Client: The target is pyrroloquinoline quinone biosynthesis protein PqqD from Actinomycetes: MNTGHRVPRRVLGVRVRRVSGDLVIGIDTDALELTDVARLIYESADGRNRVADIVDIVAAAYDADPAEVSVDVREFLDDLAGRGVVEWAVEEPFR

The starting nanobody, numbered sequentially along its chain, is: EVQLLESGGGEVQPGGSLRLSCAASGFTISGKSMSWYRQAPGKQREWVSVITNDGSTDYAESVKGRFTISRDNAKNTLYLQMSSLRAEDTAVYYCAKILVIRRGRIYPLGAYWGQGTLVTVKP

Computed backbone of the complex, before any changes:
């Protein structure tokens, strides 16, 4: 898991609404609905969890092997970063 | 940017047929598990069909024998061929990327829900 050391952090100022336990993230004129696993992944991007830690959280929540879900978790976090709703923290994300 | 874009819905008589398409962009559907879901007015979104990463398929009991899921990896597109349509098939249809299938349960990633495509089967 060579890229598992990156630390994702939710971008401050992104409009987020909670609707019946799901999230709706406003992106310009669009909205991104996050349910189920995607919500868990997004909420776990706290600027402290490494990608590998998030993979373990997801695997535990769904009784899955971390290797089974690792690629999809990384791809989703990369897409969220590309949309500007997650950012990659520097090596010292919090002081 | 990952997107799933559904199309092919419309109005149809009972017993008719439609083919739904889901064009994926921002990721390759080859080697992924993908599903169709549907949501009738006033109801929760329900699972309809899955095609797994190795090409195996499964269906909700209510559509088994009438619907066929497939994909065209060259076009990066998922399909749902629907036949023998019934009034209870009326819904907005969504495609979804599946994260994991565990002990007979299918867990969608739960992102990239598009606007869907409406299928209306007349009474």
């Amino acid at each position: 898991m060579n890229t598992g050391h990156r630390v994702p952090r939710r971008v401050l100022g992104v409009r987020v609404r909670r609707v019946s336990g799901d999230l709706v993230i406003g992106i310009d004129t669009d909205a991104l609905e996050l349910t189920d696993v995607a919500r868990l992944i997004y909420e776990s991007a706290d600027g402290r969890n490494r990608v590998a830690d998030i993979v373990d959280i997801v695997a535990a929540a769904y009784d899955a092997d971390p290797a089974e879900v690792s690629v999809d978790v990384r791809e989703f976090l990369d897409d969220l970063a590309g949309r500007g709703v997650v950012e990659w923290a520097v090596e010292e994300p919090f002081r | 940017e990952v997107q799933l874009l559904e199309s092919g819905g419309g109005e149809v008589q009972p017993g008719g047929s439609l083919r739904l398409s889901c064009a994926a962009s921002g990721f390759t559907i080859s080697g992924k598990s993908m599903s169709w879901y549907r949501q009738a007015p006033g109801k929760q979104r329900e699972w309809v069909s899955v095609i797994t990463n190795d090409g195996s398929t499964d269906y909700a009991e209510s559509v088994k024998g009438r619907f066929t899921i497939s994909r065209d990896n060259a076009k990066n597109t998922l399909y749902l061929q629907m036949s023998s349509l019934r009034a209870e098939d009326t819904a907005v249809y969504y495609c979804a990327k599946i994260l994991v299938i565990r002990r007979g349960r299918i867990y969608p990633l739960g992102a990239y829900w598009g606007q869907g495509t409406l299928v209306t089967v007349k009474p």

Consultant: Every structure and binding outcome here comes from computation rather than experiment.

Client: Does I to S at position 101 give this binder better affinity than the starting design has?

Consultant: Yes, better predicted affinity, so the replacement is kept. In the binder's CDR3 loop, I101 has no steady target contact, while serine grazes target Y62, D63 and A64. Binder L99 trades packing against target D72 for Y62 and A64, and binder R102 now hydrogen bonds to target D63 backbone to backbone. Binder K32 loses its salt bridge to target D72, but the smaller residue may let the loop settle more snugly.

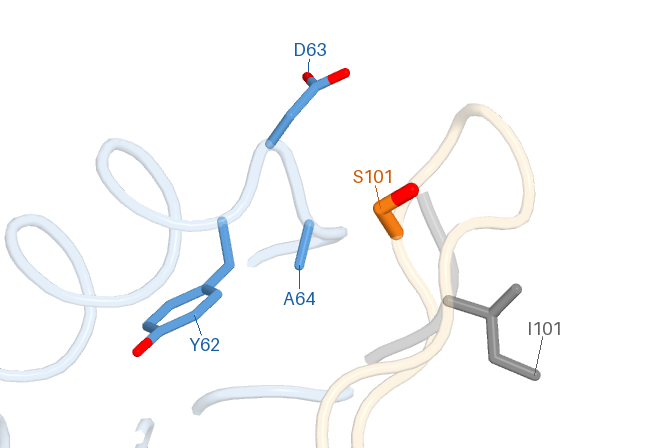
I to S at position 101, with the old side chain in gray, the new in orange, and target Y62, D63 and A64 in blue. In every panel, a dashed line is a polar contact in that particular model; the text goes by what most predictions agree on, which may be fewer bonds.

Client: Can you tell me whether S to T at position 101 damages the interface?

Consultant: Yes, binding is predicted to suffer, so serine stays. Threonine rests against target Y62, but binder L99 loses target V69, binder Y112 loses target L32, and binder R102 loses a hydrogen bond to target A64. The extra methyl group may nudge the loop aside.

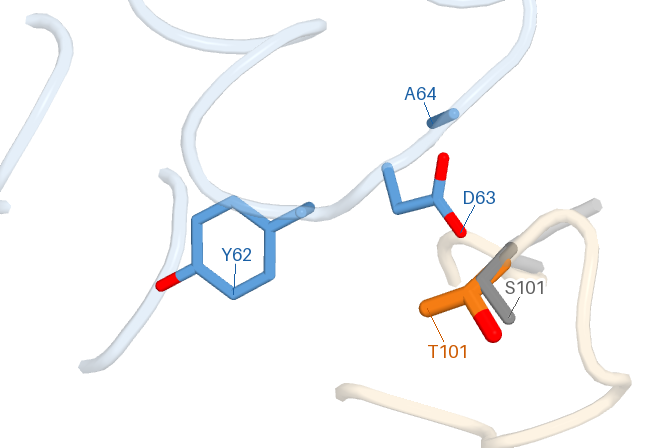
S to T at position 101, beside target Y62, D63 and A64.

Client: Does A to I at position 111 compromise binding relative to the best design so far?

Consultant: Yes, it compromises modelled binding. Alanine sits against target F76, whereas isoleucine makes a backbone hydrogen bond to target E33. Backbone bonds disappear between binder L109 and target V37 and A38, and between binder G110 and target T35. The added bulk probably pushes this stretch out of alignment.

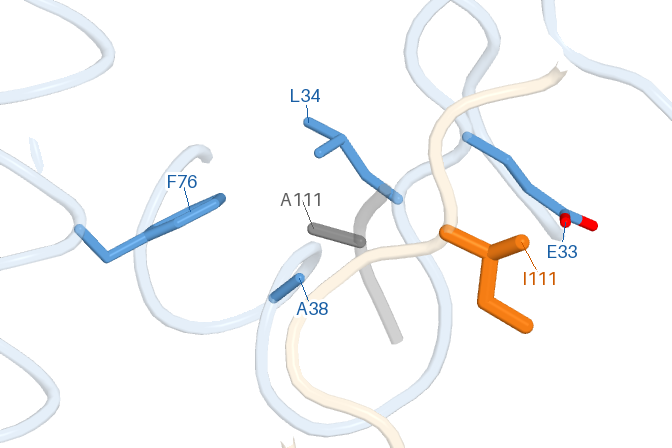
A to I at position 111, with target E33, L34, A38 and F76.

Client: Does L to W at position 99 improve binding, or is it a liability?

Consultant: It's a large predicted liability. Leucine nestles among target V37, Y62, A64 and V69, a mostly hydrophobic patch. Tryptophan reaches target V58 and hydrogen bonds to D72, but leaves Y62 and A64, and binder R102 also loses its hold on target A64. The rigid double ring seems too large here.

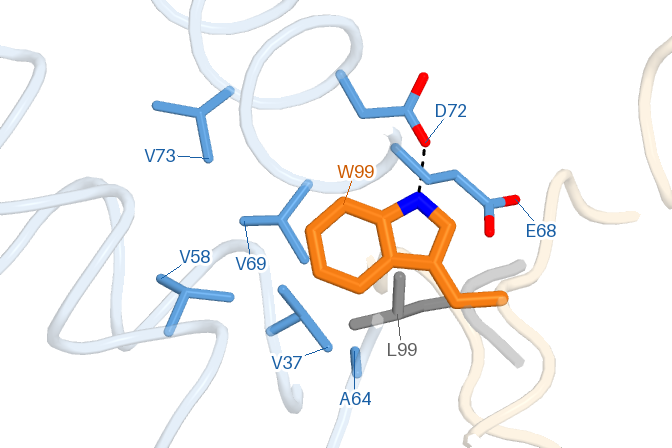
L to W at position 99, with target residues including V37, V58, A64, V69 and D72.

Client: Does G to A at position 110 give better affinity than the best design so far?

Consultant: No, poorer computed affinity. Glycine's backbone hydrogen bonds to target T35, while alanine has no lasting contact. Binder L109 loses its backbone bonds to target V37 and A38, despite new packing nearby. Glycine may permit a close approach or backbone shape that even a methyl group disturbs.

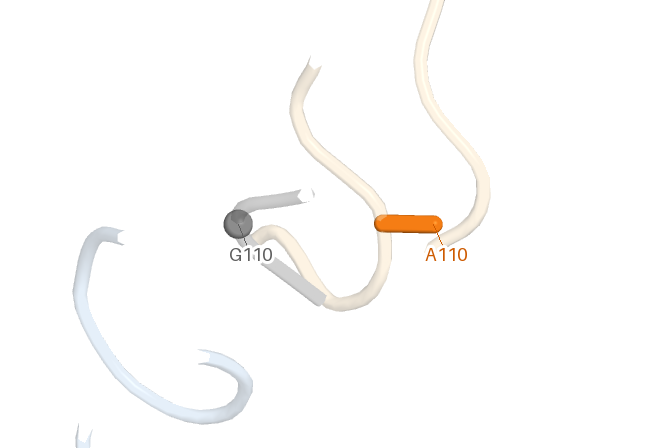
G to A at position 110, with no target residue near enough to be drawn.

Client: Would L to F at position 109 damage the interface?

Consultant: No, it is expected to benefit binding, and this variant becomes the best design so far. Leucine packs only against target V37. Phenylalanine keeps the backbone bonds to target V37 and A38 and packs against V37, A38, I41, D72 and F76. Its broad ring appears to fill a largely hydrophobic space between target helices.

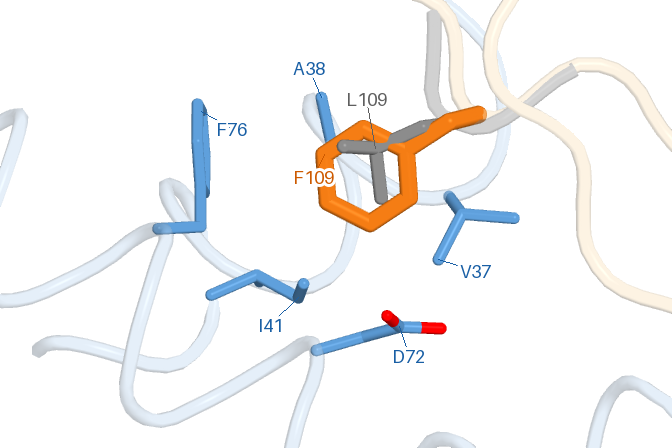
L to F at position 109, among target V37, A38, I41, D72 and F76.

Client: Does I to T at position 98 compromise binding?

Consultant: No, it's a predicted improvement, carried forward with S101 and F109. Neither residue at this CDR3 position contacts the target steadily, so the contacts don't explain the gain.

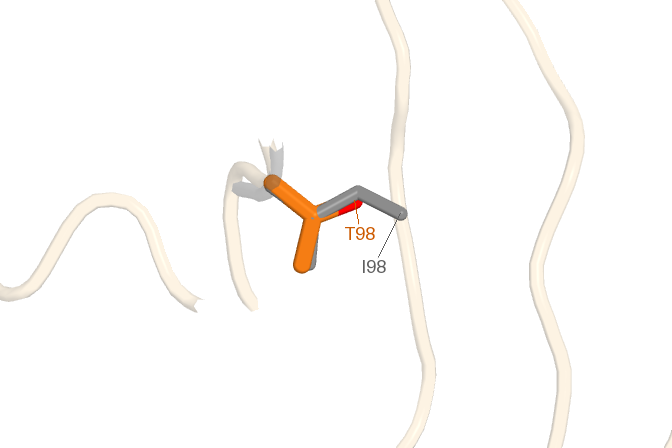
I to T at position 98, with no target residue close enough to show.

Client: Does going back from S to I at position 101 now improve binding, or is it a liability?

Consultant: It's a large liability in the predictions. Serine now lies against target D63, while isoleucine leans on Y62 and A64. Binder R102 loses its backbone bond to target D63, and binder K97 and L99 lose packing against target D72 and V69, respectively. Again, a larger side chain seems to unsettle its neighbors.

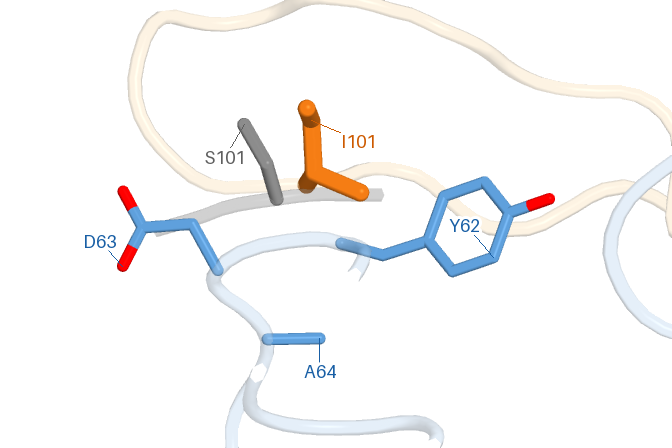
S to I at position 101, beside target Y62, D63 and A64.

Client: Does returning from F to L at position 109 give better affinity?

Consultant: No, poorer predicted affinity. Leucine retains the backbone bonds and packing with target V37 and A38, but gives up I41, D72 and F76. That supports the idea that the ring's extra reach is what helps.

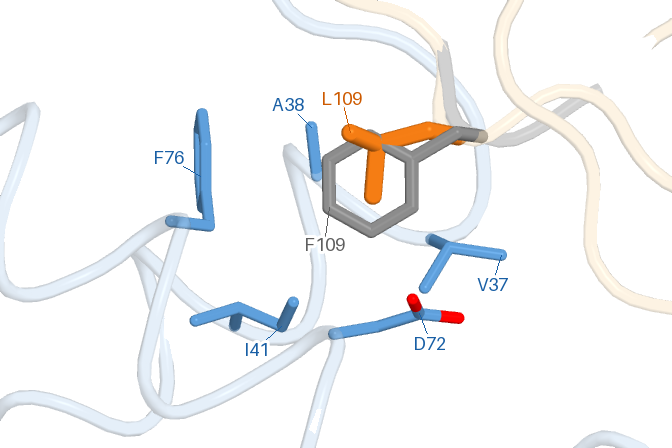
F to L at position 109, among target V37, A38, I41, D72 and F76.

Client: Can you tell me whether G to V at position 110 damages the interface?

Consultant: Yes, modelled binding suffers badly. Valine loses glycine's backbone bond to target T35 and finds no steady contact. Binder F109 also loses its bonds to target V37 and A38 and its packing against F76. A branch so near the backbone probably distorts this segment.

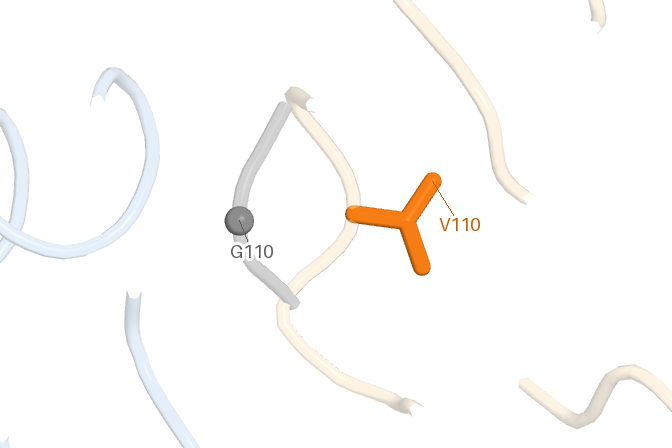
G to V at position 110, with no target residue within drawing range.

Client: Does G to W at position 110 compromise binding?

Consultant: Yes, computed binding is weaker. Tryptophan exchanges the bond to target T35 for packing against E75, F76 and D79. Binder F109 loses its backbone bonds, and binder K97 its salt bridge to target E75. The new packing may partly compensate, which would explain a smaller penalty than valine's.

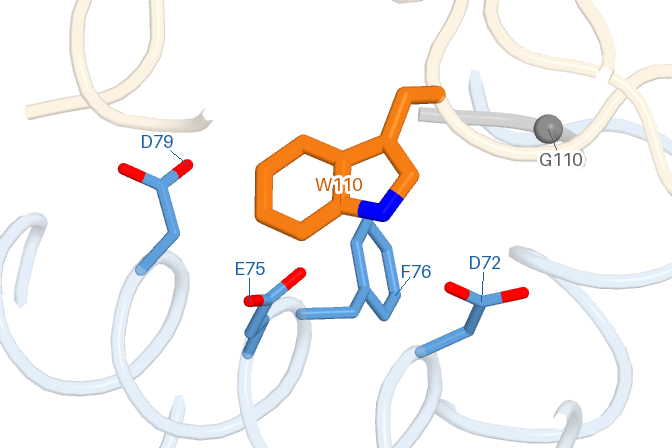
G to W at position 110, with target D72, E75, F76 and D79.

Client: Is P to G at position 108 an improvement or a liability?

Consultant: It's a predicted liability. Proline rests on target D36, whereas glycine only brushes D36 and V37. Removing the ring takes away packing surface and may loosen the loop just before binder F109.

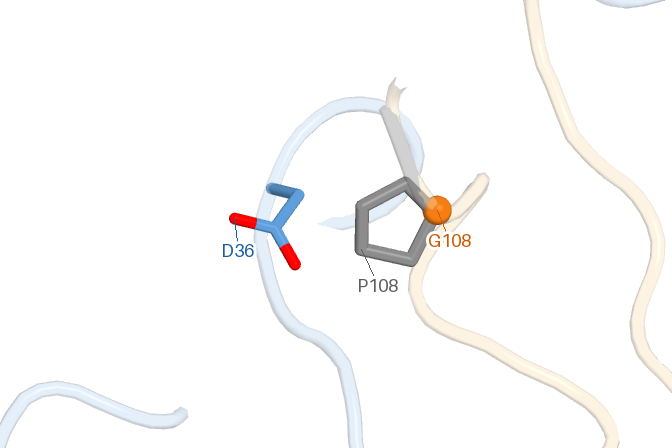
P to G at position 108, next to target D36.

Client: Does K to N at position 32 give better affinity than the best design so far?

Consultant: No, predicted affinity is about equal, and lysine stays. This CDR1 lysine forms a salt bridge with target E75, while neutral asparagine hardly reaches D72 and E75. The bridge seems dispensable, perhaps because binder K97 also pairs with those acidic residues.

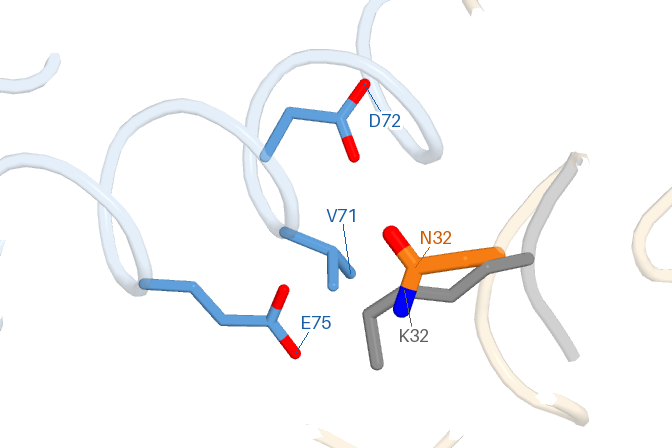
K to N at position 32, near target V71, D72 and E75.

Client: Would F to N at position 109 damage the interface?

Consultant: Yes, binding is expected to suffer greatly. Asparagine keeps only the backbone bond to target A38, with none of the ring's packing, and binder K97 stops packing against target D72. A small polar amide appears poorly suited to this hydrophobic site.

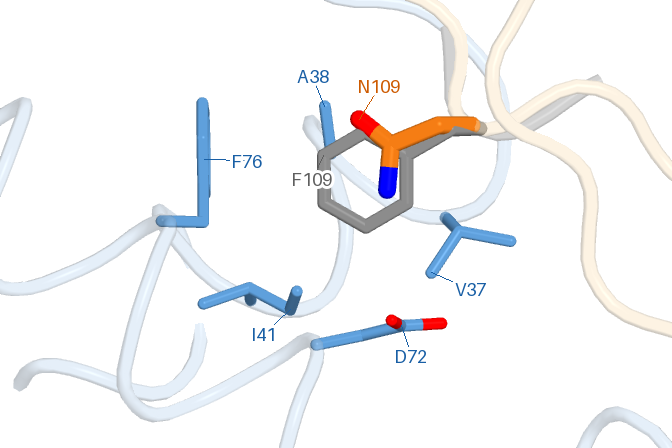
F to N at position 109, among target V37, A38, I41, D72 and F76.

Client: With T98 and F109 now in the binder, does S to T at position 101 compromise binding?

Consultant: No, predicted binding roughly matches the best design so far, which keeps serine. Packing moves from target D63 to Y62, and binder K97 loses packing against target D72. Unlike in the earlier threonine variant, binder L99 holds on to target V69, so the methyl group's cost may depend on the surrounding loop.

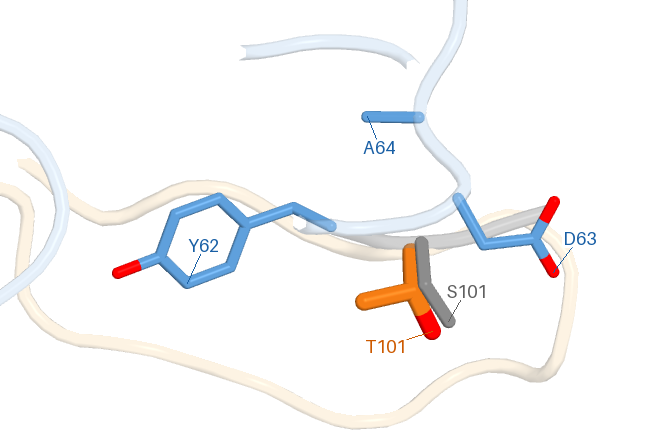
S to T at position 101, with target Y62, D63 and A64.

Client: Does G to T at position 110 improve binding, or is it a liability?

Consultant: It's a large computed liability. Threonine merely skims target E33 and T35, without glycine's backbone bond. Binder P108 leaves target D36, and binder F109 loses its bond to target V37. Threonine branches like valine, suggesting a problem of shape that a hydroxyl cannot fix.

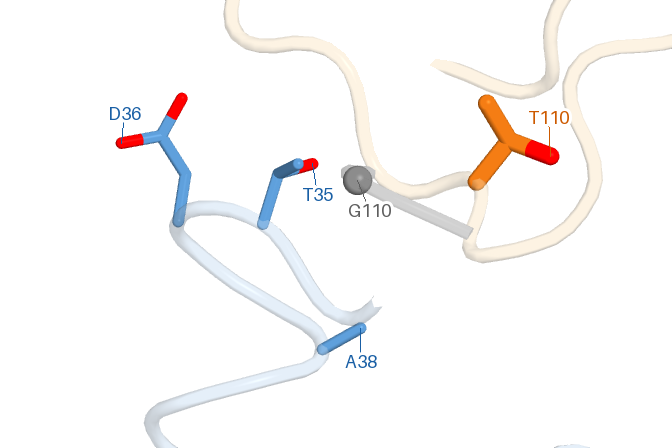
G to T at position 110, near target T35, D36 and A38.

Client: Does G to P at position 110 give better affinity?

Consultant: No, far poorer predicted affinity. Proline makes only glancing contact with target E33, T35 and A38. Glycine's bond to T35 is gone, as are binder F109's backbone bonds. Proline restricts the backbone and lacks an amide hydrogen, and either could upset this pairing.

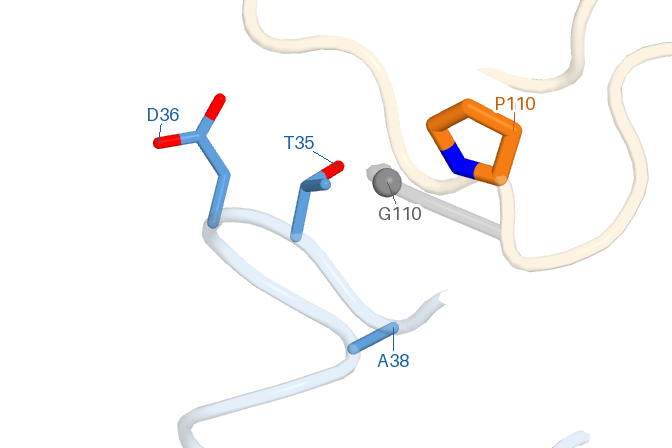
G to P at position 110, near target T35, D36 and A38.

Client: Which design is best overall?

Consultant: The variant combining I to T at position 98, I to S at position 101 and L to F at position 109. It is predicted to bind far better than the start, with a confidently modelled interface: EVQLLESGGGEVQPGGSLRLSCAASGFTISGKSMSWYRQAPGKQREWVSVITNDGSTDYAESVKGRFTISRDNAKNTLYLQMSSLRAEDTAVYYCAKTLVSRRGRIYPFGAYWGQGTLVTVKP

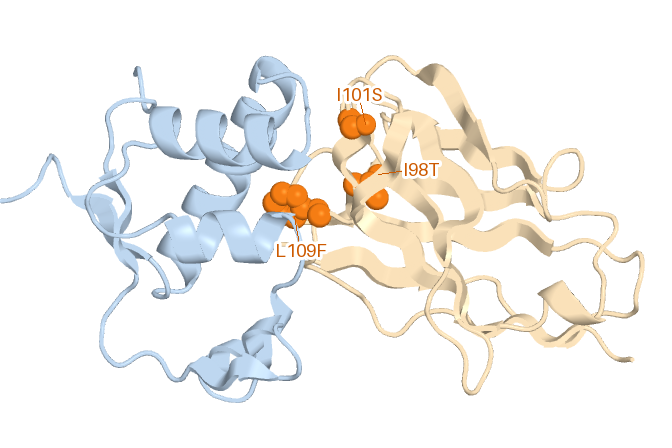
The final complex, with the target in pale blue, the binder in pale orange and the side chains that differ from the start as orange spheres.

Client: What does this target want from a binder?

Consultant: The predictions favor a CDR3 that combines backbone hydrogen bonds with well-fitted hydrophobic packing. Binder F109 and G110 pair with the backbone of target T35, V37 and A38, while the phenyl ring reaches target I41 and F76. Flanking them in the binder, proline at 108 and a small alanine at 111 beat the alternatives tried.

Near target Y62 to A64, they favor leucine at binder position 99 and a small serine at 101, with binder R102 bonding to target D63. Threonine at binder position 98 helps for unclear reasons. Binder K97 meets target D72 and E75, and binder Y112 meets target F76 and D79, though no variant tests either. The charge on binder K32 appears optional.

The predictions argue against tryptophan at binder position 99, isoleucine at 101 or 111, a smaller or polar side chain at 109, and every replacement tried for G110. New side-chain contacts seem a poor trade for the backbone pairing at 109 and 110.